# Reading a Minibinder's Interface with an SH3b Domain

An isoleucine juts from a strand of the target, an SH3b domain-containing protein from Betaproteobacteria, with a tyrosine beside it and an arginine on the preceding loop. A 68-residue minibinder is modelled against this patch. Every structure and binding verdict here comes from computation, not experiment.

Target: MRRMRANIRFSLSLAAALALSAGAADAIEFRSVGEPAVLFDAPSEKGKRLYIVAPGTPVEVVVTLDKWVKVRDAGGALTWIERRALSEKRTVMVAVPRAVVRQHPADEASAAFETVKDAVLEFVAQSGDGWIQVRHKDGTQGYLKISEVWGL

Starting binder: MKSKEEEEDEEINKLMDKYLTPELAALMMEVYEEIKKRNGEKAPNKFNLKDHIKPVFLEALKRYLESQ

This is the structural model for those sequences.
């Protein structure tokens, strides 16, 4: 009886600990490409070189090793990139065919500029109510709906 | 016996192992974007290395060497 109860208690405690860790570990992490870089099929310089990716491109961090990071792109593809090629600078990629970046965070606001799918914009700040503040590479700022971008 | 594609992949990887630097990767991206623009195509954020690898690599290498 005591051995079985101890085994049950140990198993339940382990399961509870794993559940808490799994929940905490599911936070989505994004970075941008900081310099032109090669995407590989393996975390090794001997891996197959699949793509060269443009600086500024947002990626989701999936696995972090010592020198290599497994990343997911906006299309869902999984590849490996050297960790030194990633930047802490946050960017987003336009996910809809055409989007209007507005002067204020409201649907009725005048356009600051217009943009198209796969355009990369610097992420400046959360603005609330489903809006984000972004910056074009020419320095122009404006507001865009979170629902229209990938990378957050 | 390896396929033609497998032999080309191995040759490309050997060249990239020997010569690829961040500066050369940047030049390859520039060349690739120029090719896409010349063809009236949208310049994507990723260059697929199966497409035009040799002409892109050689032109980028030429530009790199001329800049030294």
């Amino acid at each position: 009886m005591r051995r079985m109860r101890a085994n049950i208690r140990f198993s339940l405690s382990l399961a509870a600990a794993l559940a808490l860790s799994a929940g905490a570990a599911d936070a989505i992490e994004f970075r941008s490409v900081g310099e032109p870089a090669v995407l590989f099929d393996a975390p090794s310089e001997k891996g197959k070189r699949l793509y060269i990716v443009a600086p500024g491109t947002p990626v989701e961090v999936v696995v972090t090793l010592d020198k290599w990071v497994k990343v997911r792109d906006a299309g869902g593809a999984l590849t490996w990139i050297e960790r030194r090629a990633l930047s802490e600078k946050r960017t987003v990629m336009v996910a809809v065919p055409r989007a209007v970046v507005r002067q204020h965070p409201a649907d009725e606001a005048s356009a600051a500029f217009e943009t198209v799918k796969d355009a990369v914009l610097e992420f400046v700040a959360q603005s609330g109510d489903g809006w984000i503040q972004v910056r074009h590479k020419d320095g122009t700022q404006g507001y865009l709906k979170i629902s229209e971008v990938w990378g957050l | 016996m390896k396929s033609k594609e497998e032999e080309e992949d191995e040759e490309i990887n050997k060249l990239m192992d020997k010569y690829l630097t961040p500066e050369l990767a940047a030049l390859m991206m520039e060349v690739y974007e120029e090719i896409k623009k010349r063809n009236g195509e949208k310049a994507p954020n990723k260059f697929n290395l199966k497409d035009h690898i040799k002409p892109v690599f050689l032109e980028a290498l030429k530009r790199y060497l001329e800049s030294q």

That isoleucine is target Ile52. The binder lays a short strand alongside it and covers the neighbouring surface with its second helix. All edits are to the binder, and each mutant is built from and compared with the running best, initially the starting design.

## The short strand and its flanking loops

Binder Phe47 rests against target Ile52 and shares a backbone hydrogen bond with it. How is predicted binding affected by Phe47 to Lys?

Negatively, and by a lot. The mutant has no reliable modelled pose. Lysine can form the same backbone bond, so the likely problem is trading a large nonpolar ring for a charge beside isoleucine.

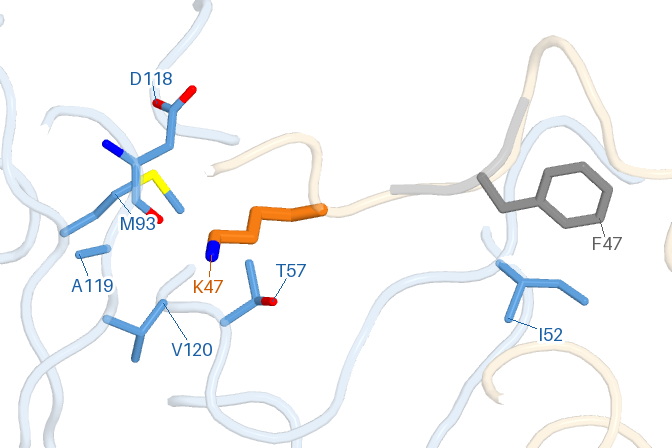
Phe47 to Lys overlaid on the earlier pose, with the old side chain gray, the new one orange, and target residues including Ile52, Met93 and Val120 blue. Each close-up shows one of several predicted models, with close polar atoms joined by dashes; only those that persist from model to model count as bonds in the text.

Binder Asn48 touches target Tyr51, while binder Leu49 lies along target Arg49 through Ile52 and pairs its backbone with target Leu50. What are Asn48 to Val and Leu49 to Lys likely to do to binding?

Likely diminish it. Both new side chains only graze the target, and binder Lys42 loses its hydrogen bond to the backbone of target Lys117. Lost packing is a plausible cause, though the edits cannot be separated.

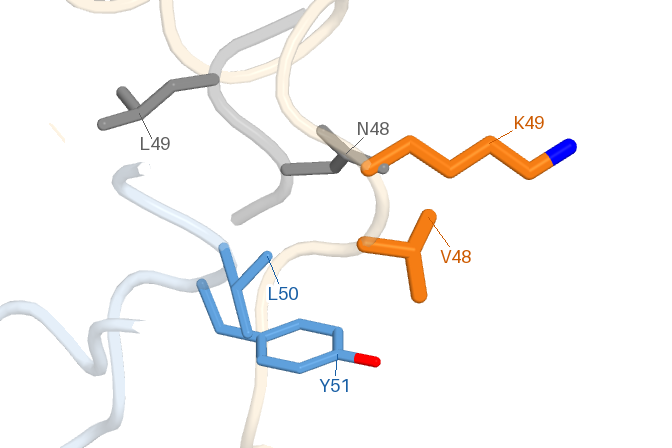
Asn48 to Val and Leu49 to Lys near target Leu50 and Tyr51, with the old binder overlaid on the new pose.

Suppose binder Leu49, with its contacts from target Arg49 through Ile52, changes alone. What would you expect Leu49 to Tyr to do to binding strength, if anything?

Probably weaken it. The backbone bond to target Leu50 survives, but the packing disappears. The longer, polar-tipped ring seems to fit this surface less well than branched leucine.

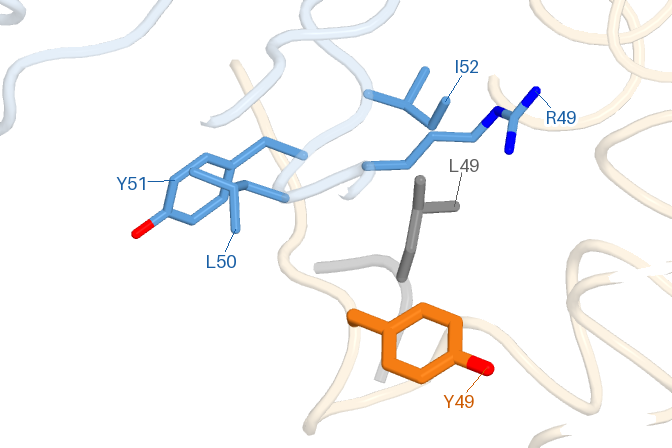
Leu49 to Tyr beside target Arg49, Leu50, Tyr51 and Ile52.

Binder Leu20 touches target Val38. Binder Lys46 lies against target Tyr51 and Val53 and forms a salt bridge with target Asp73. With Leu20 to Phe and Lys46 to Arg, does the mutant still hold on as well?

No, it is predicted to hold on less well. Both positions keep their partners, although the bond from binder Lys42 to target Lys117 goes. The contacts offer no clear explanation, and either bulkier residue could be responsible.

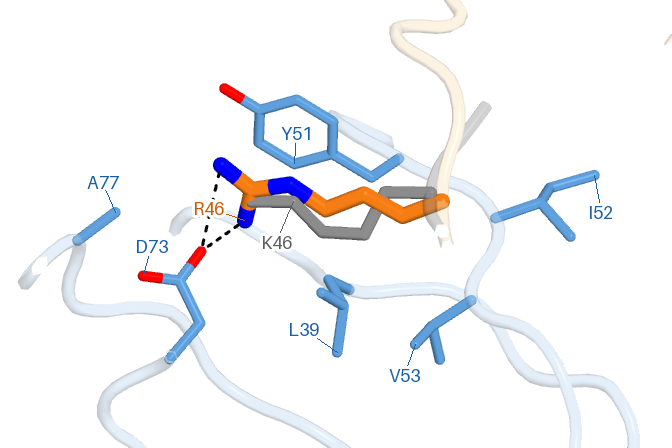
Lys46 to Arg among target Leu39, Tyr51, Val53 and Asp73.

## The first helix and the central patch

Binder Asn13 has no lasting target contact, whereas binder Leu49 spans target Arg49 through Ile52. Does pairing Asn13 to Glu with Leu49 to Tyr improve binding, or is it a liability?

It is a predicted liability. Binder Glu13 gains a salt bridge with target Arg49. The tyrosine keeps its backbone bond but packs against only target Arg49 and Leu50, and binder Lys42 again loses its hydrogen bond. The new charge pair apparently cannot offset an edit that is unfavorable alone.

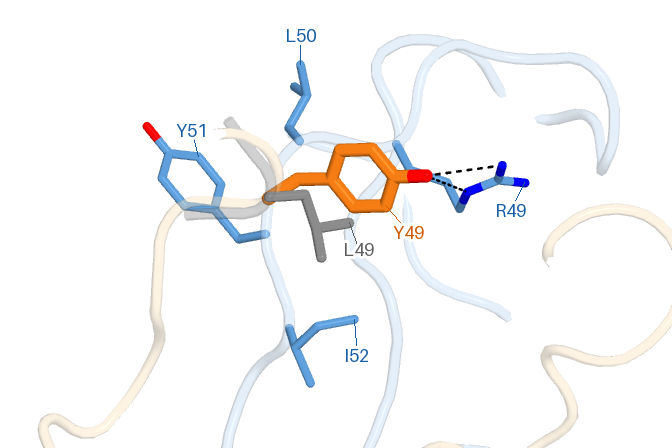
Leu49 to Tyr against target Arg49 through Ile52.

Binder Asp9, on the first helix, makes no consistent contact with the target. Does Asp9 to Glu make this a weaker binder?

No, predicted binding is about unchanged. Glutamate keeps the charge and likewise finds no partner, so the edit is not retained.

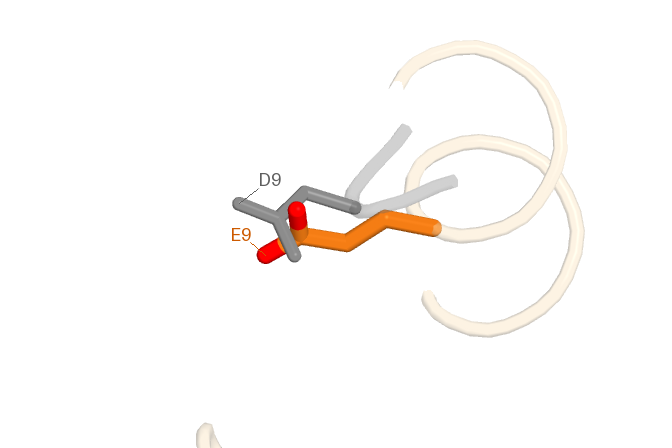
Asp9 to Glu, with the old binder overlaid on the new pose and no target residue near enough to draw.

Binder Asn45 hydrogen-bonds to the backbones of target Ala54 and Asp118. At the strand's other end, binder Leu49 covers target Arg49 through Ile52. How is predicted binding affected by Asn45 to Asp with Leu49 to Glu?

Very negatively, and no trustworthy pose emerges. Carboxylates are costly to strip of water, and an aspartate side chain cannot donate a hydrogen bond as asparagine does. Either effect might contribute.

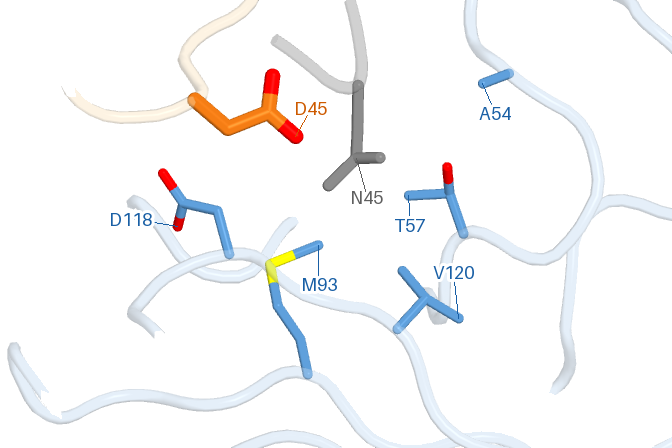
Asn45 to Asp overlaid on the earlier pose, near target Ala54, Thr57 and Asp118.

Binder Asp17 forms a salt bridge from the first helix to target Arg49. What is Asp17 to Tyr likely to do to binding?

Likely nothing much. The ring settles against target Lys46 and Arg49, while the binder's own Lys46 shifts from target Val53 to Leu39. New packing may compensate for the lost salt bridge. The running best stays as it is.

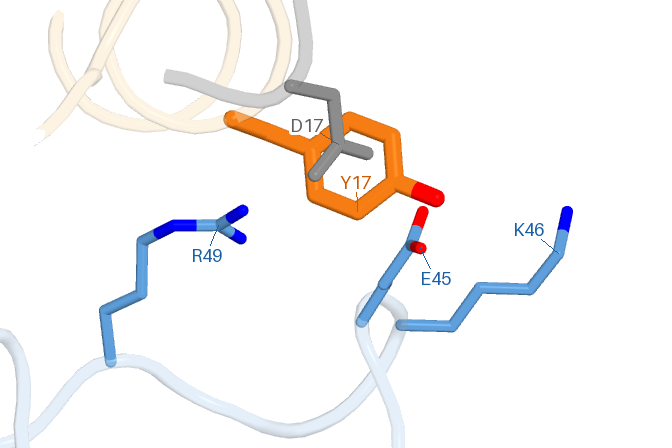
Asp17 to Tyr beside target Glu45, Lys46 and Arg49.

Binder Met29, on the second helix, covers target Ile52, Val53 and Ala54, and binder Asp17 pairs with target Arg49. What would you expect Asp17 to Leu plus Met29 to Glu to do to binding strength?

Probably weaken it greatly. The mutant cannot be placed with confidence. Since position 17 tolerates losing its charge to tyrosine, suspicion falls on the glutamate facing a nonpolar patch, but neither edit is isolated.

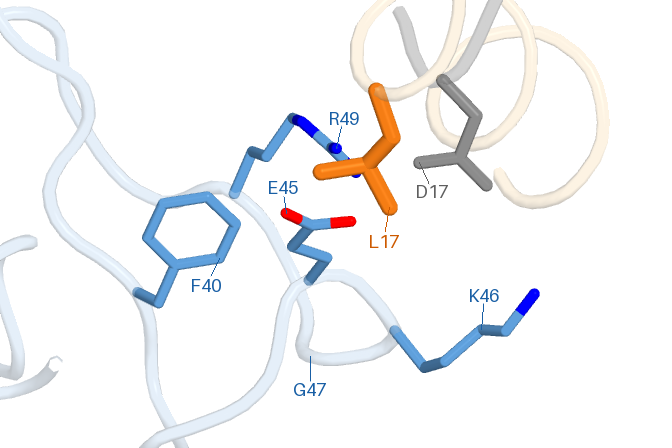
Asp17 to Leu overlaid on the earlier pose, near target Phe40, Glu45 and Arg49.

## The second helix and the neighbouring strand

Binder Ala25 nestles between target Pro36 and Ile52, and binder Leu49 runs along target Arg49 through Ile52. Does a mutant with Ala25 to Gly and Leu49 to Phe hold on as well as before?

No, its computed hold is weaker. Phenylalanine keeps leucine's partners, but glycine only brushes target Pro36. Binder Ala26, Met29 and Lys42 lose contacts, even as binder Asn13 and Ile53 reach target Arg49 and Ile52, respectively. Glycine may loosen the helix, or the larger ring may displace it.

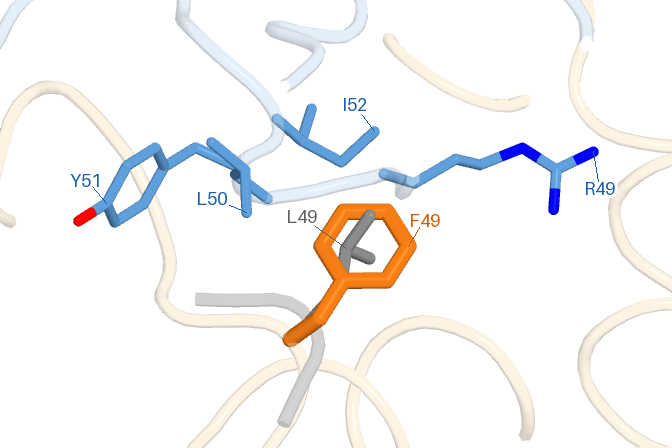
Leu49 to Phe beside target Arg49, Leu50, Tyr51 and Ile52.

Binder Arg38, farther along the second helix, has no stable target partner. Does Arg38 to Lys improve binding, or is it a liability?

It improves predicted binding, and this mutant becomes the running best. The lysine has no target partner either. Binder Lys46 exchanges target Val53 for Leu39, and binder Lys42 releases target Lys117, so that bond appears dispensable. These changes do not explain the gain.

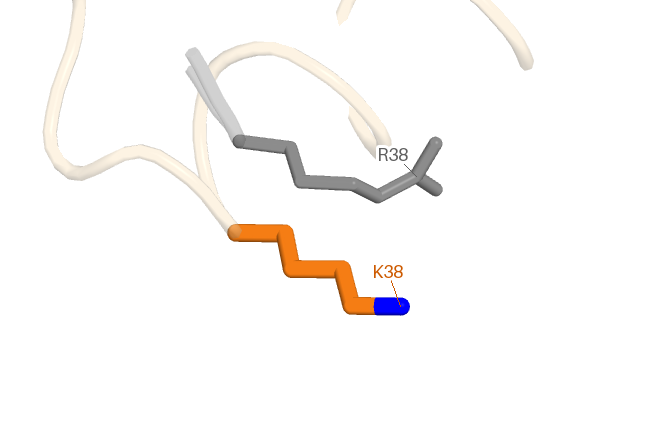
Arg38 to Lys, with no target residue close enough to show.

Binder Lys46 now touches target Leu39 and Tyr51 while pairing with target Asp73, and binder Leu49 still lines target Arg49 through Ile52. Do Lys46 to Thr and Leu49 to His make this a weaker binder?

Yes, far weaker in the prediction, with no dependable pose. Threonine cannot supply the salt bridge, and histidine is more polar than leucine, so both ends of the strand may suffer.

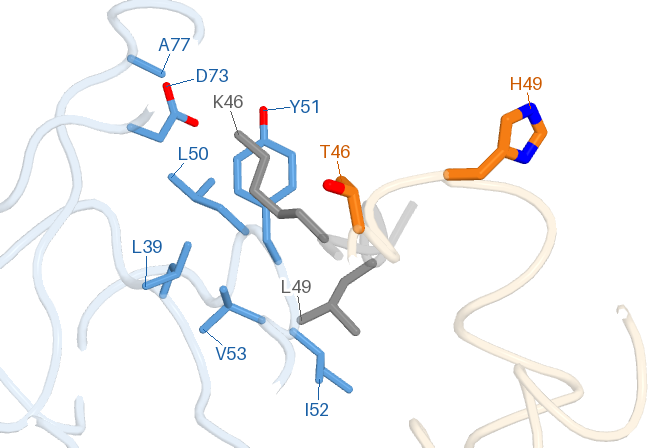
Lys46 to Thr and Leu49 to His overlaid on the earlier pose, near target Leu50, Tyr51, Ile52 and Asp73.

## The nonpolar face and its rim

Binder Leu20, in the loop between the first two helices, now contacts target Val38 and Arg49. How is predicted binding affected by Leu20 to Glu?

Negatively, by a wide margin. Glutamate forms a salt bridge with target Arg49 but abandons target Val38 and approaches the like charge of target Glu82. Binder Ala25 loses target Ile52, although binder Met16 and Met29 gain some packing. Repulsion and lost nonpolar contact probably outweigh the gains.

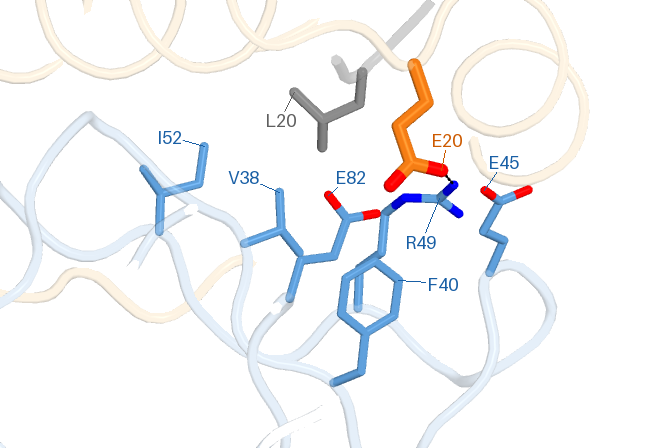
Leu20 to Glu among target Val38, Arg49, Ile52 and Glu82.

Neither binder Asn13, on the first helix, nor binder Ile53, on the third, steadily touches the target. What are Asn13 to Asp and Ile53 to Lys likely to do to binding?

Likely enhance it, by the prediction, and both join Lys38 in the running best. Neither new residue makes a lasting target contact. Binder Lys46 returns from target Leu39 to Val53, and binder Lys50 no longer sits close to target Lys48. Reduced repulsion might help, but neither edit can be credited alone.

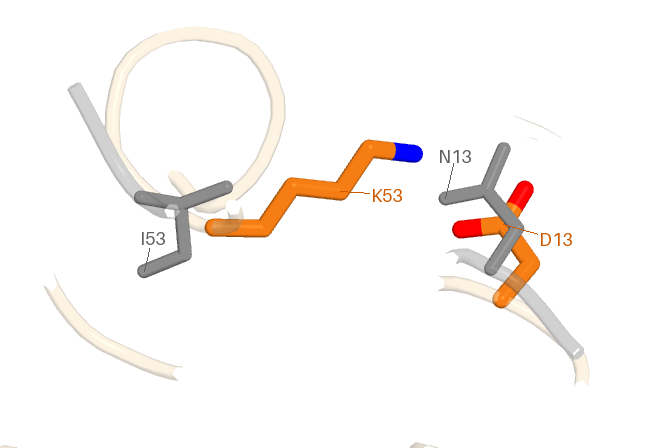
Asn13 to Asp and Ile53 to Lys, with no target residue within drawing range.

Binder Met16 now only grazes target Arg49, and binder Ala26 rests on target Pro36. What would you expect Met16 to Lys with Ala26 to Ile to do to binding strength?

Probably weaken it sharply. Lysine still just grazes target Arg49 and isoleucine keeps target Pro36, but binder Leu20, Ala25 and Lys46 lose target Ile52, Pro36 and Val53, respectively. Binder Lys50 again nears target Lys48. Extra bulk may shift the helix, or the added positive charge may be unwelcome near arginine.

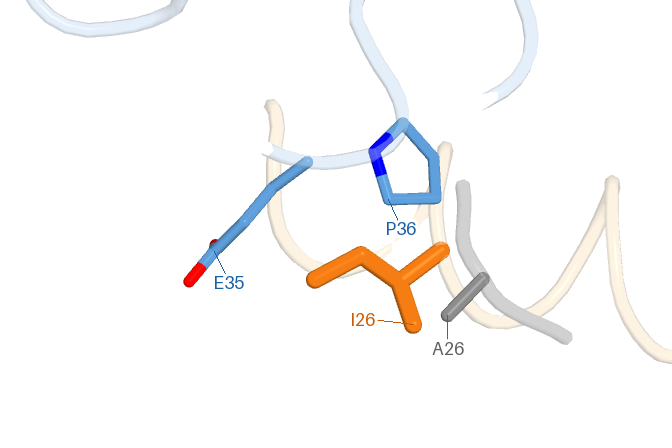
Ala26 to Ile beside target Glu35 and Pro36.

Binder Ala25 touches target Pro36 and Ile52. Does the Ala25 to Ile mutant still hold onto the target as well as before?

Yes, about as well in the model. Isoleucine keeps both partners and adds target Ala37 and Val38, while binder Leu20 loses target Ile52 and binder Ala26 loses target Pro36. Gains and losses seem to cancel, and alanine stays.

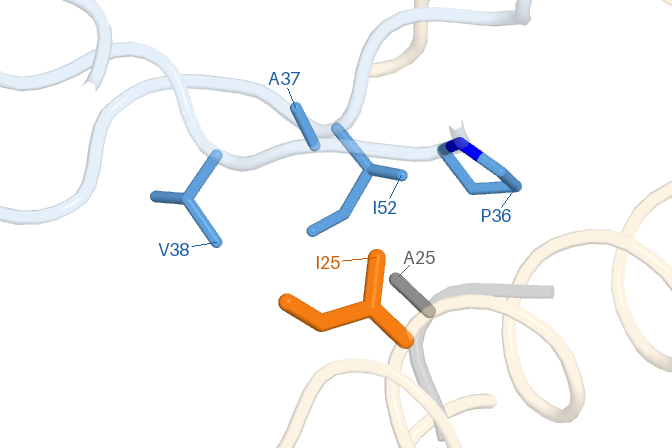
Ala25 to Ile against target Pro36, Ala37, Val38 and Ile52.

Binder Asn48 leans on target Tyr51. Does Asn48 to Asp improve binding, or is it a liability?

It is a predicted liability. Aspartate still touches the tyrosine, but binder Lys46 loses target Val53. With shape nearly conserved, the likely cost is placing a charge against the aromatic ring.

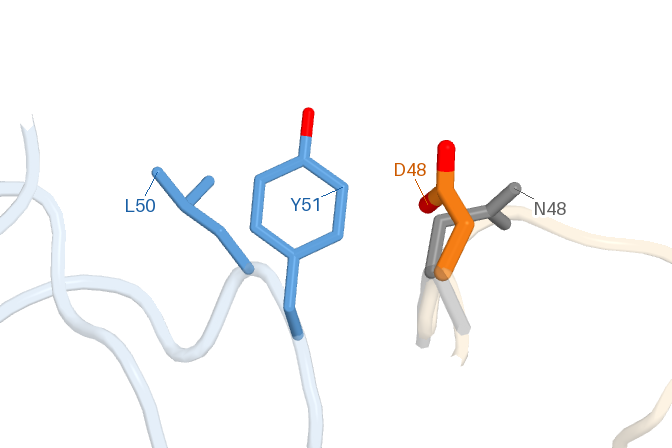
Asn48 to Asp beside target Leu50 and Tyr51.

## The whole interface

The overall best design carries Asn13 to Asp, Arg38 to Lys and Ile53 to Lys. Its interface is modelled with confidence, and its predicted binding is far better than the start's, although none of these residues steadily touches the target.

Final binder: MKSKEEEEDEEIDKLMDKYLTPELAALMMEVYEEIKKKNGEKAPNKFNLKDHKKPVFLEALKRYLESQ

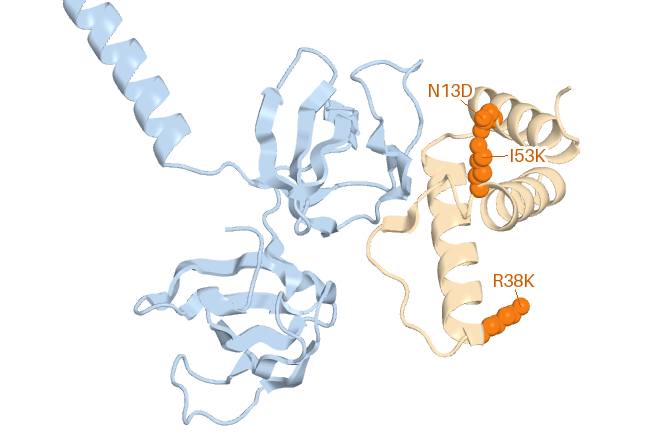
The final complex, with the target pale blue, the binder pale orange and the side chains that differ from the start as orange spheres.

The predictions favor a binder whose Asn45, Phe47 and Leu49 pair their backbones with target Ala54, Ile52 and Leu50. Along this stretch they favor a large nonpolar ring at 47, neutral asparagine at 48 and leucine at 49, where every mutant with a replacement fares worse. Asparagine at 45 and a lysine at 46 reaching target Asp73 also look worth keeping, though both are changed only alongside other edits.

Around target Ile52, Pro36 and Val38, the favored designs keep a nonpolar cover of binder Leu20, Ala25, Ala26, Met28 and Met29. Position 25 accepts isoleucine, and nearby position 17 can meet target Arg49 with either aspartate or tyrosine. Above all, the predictions disfavor putting charge where nonpolar side chains pack, as at binder positions 20 and 47, even when doing so creates a salt bridge.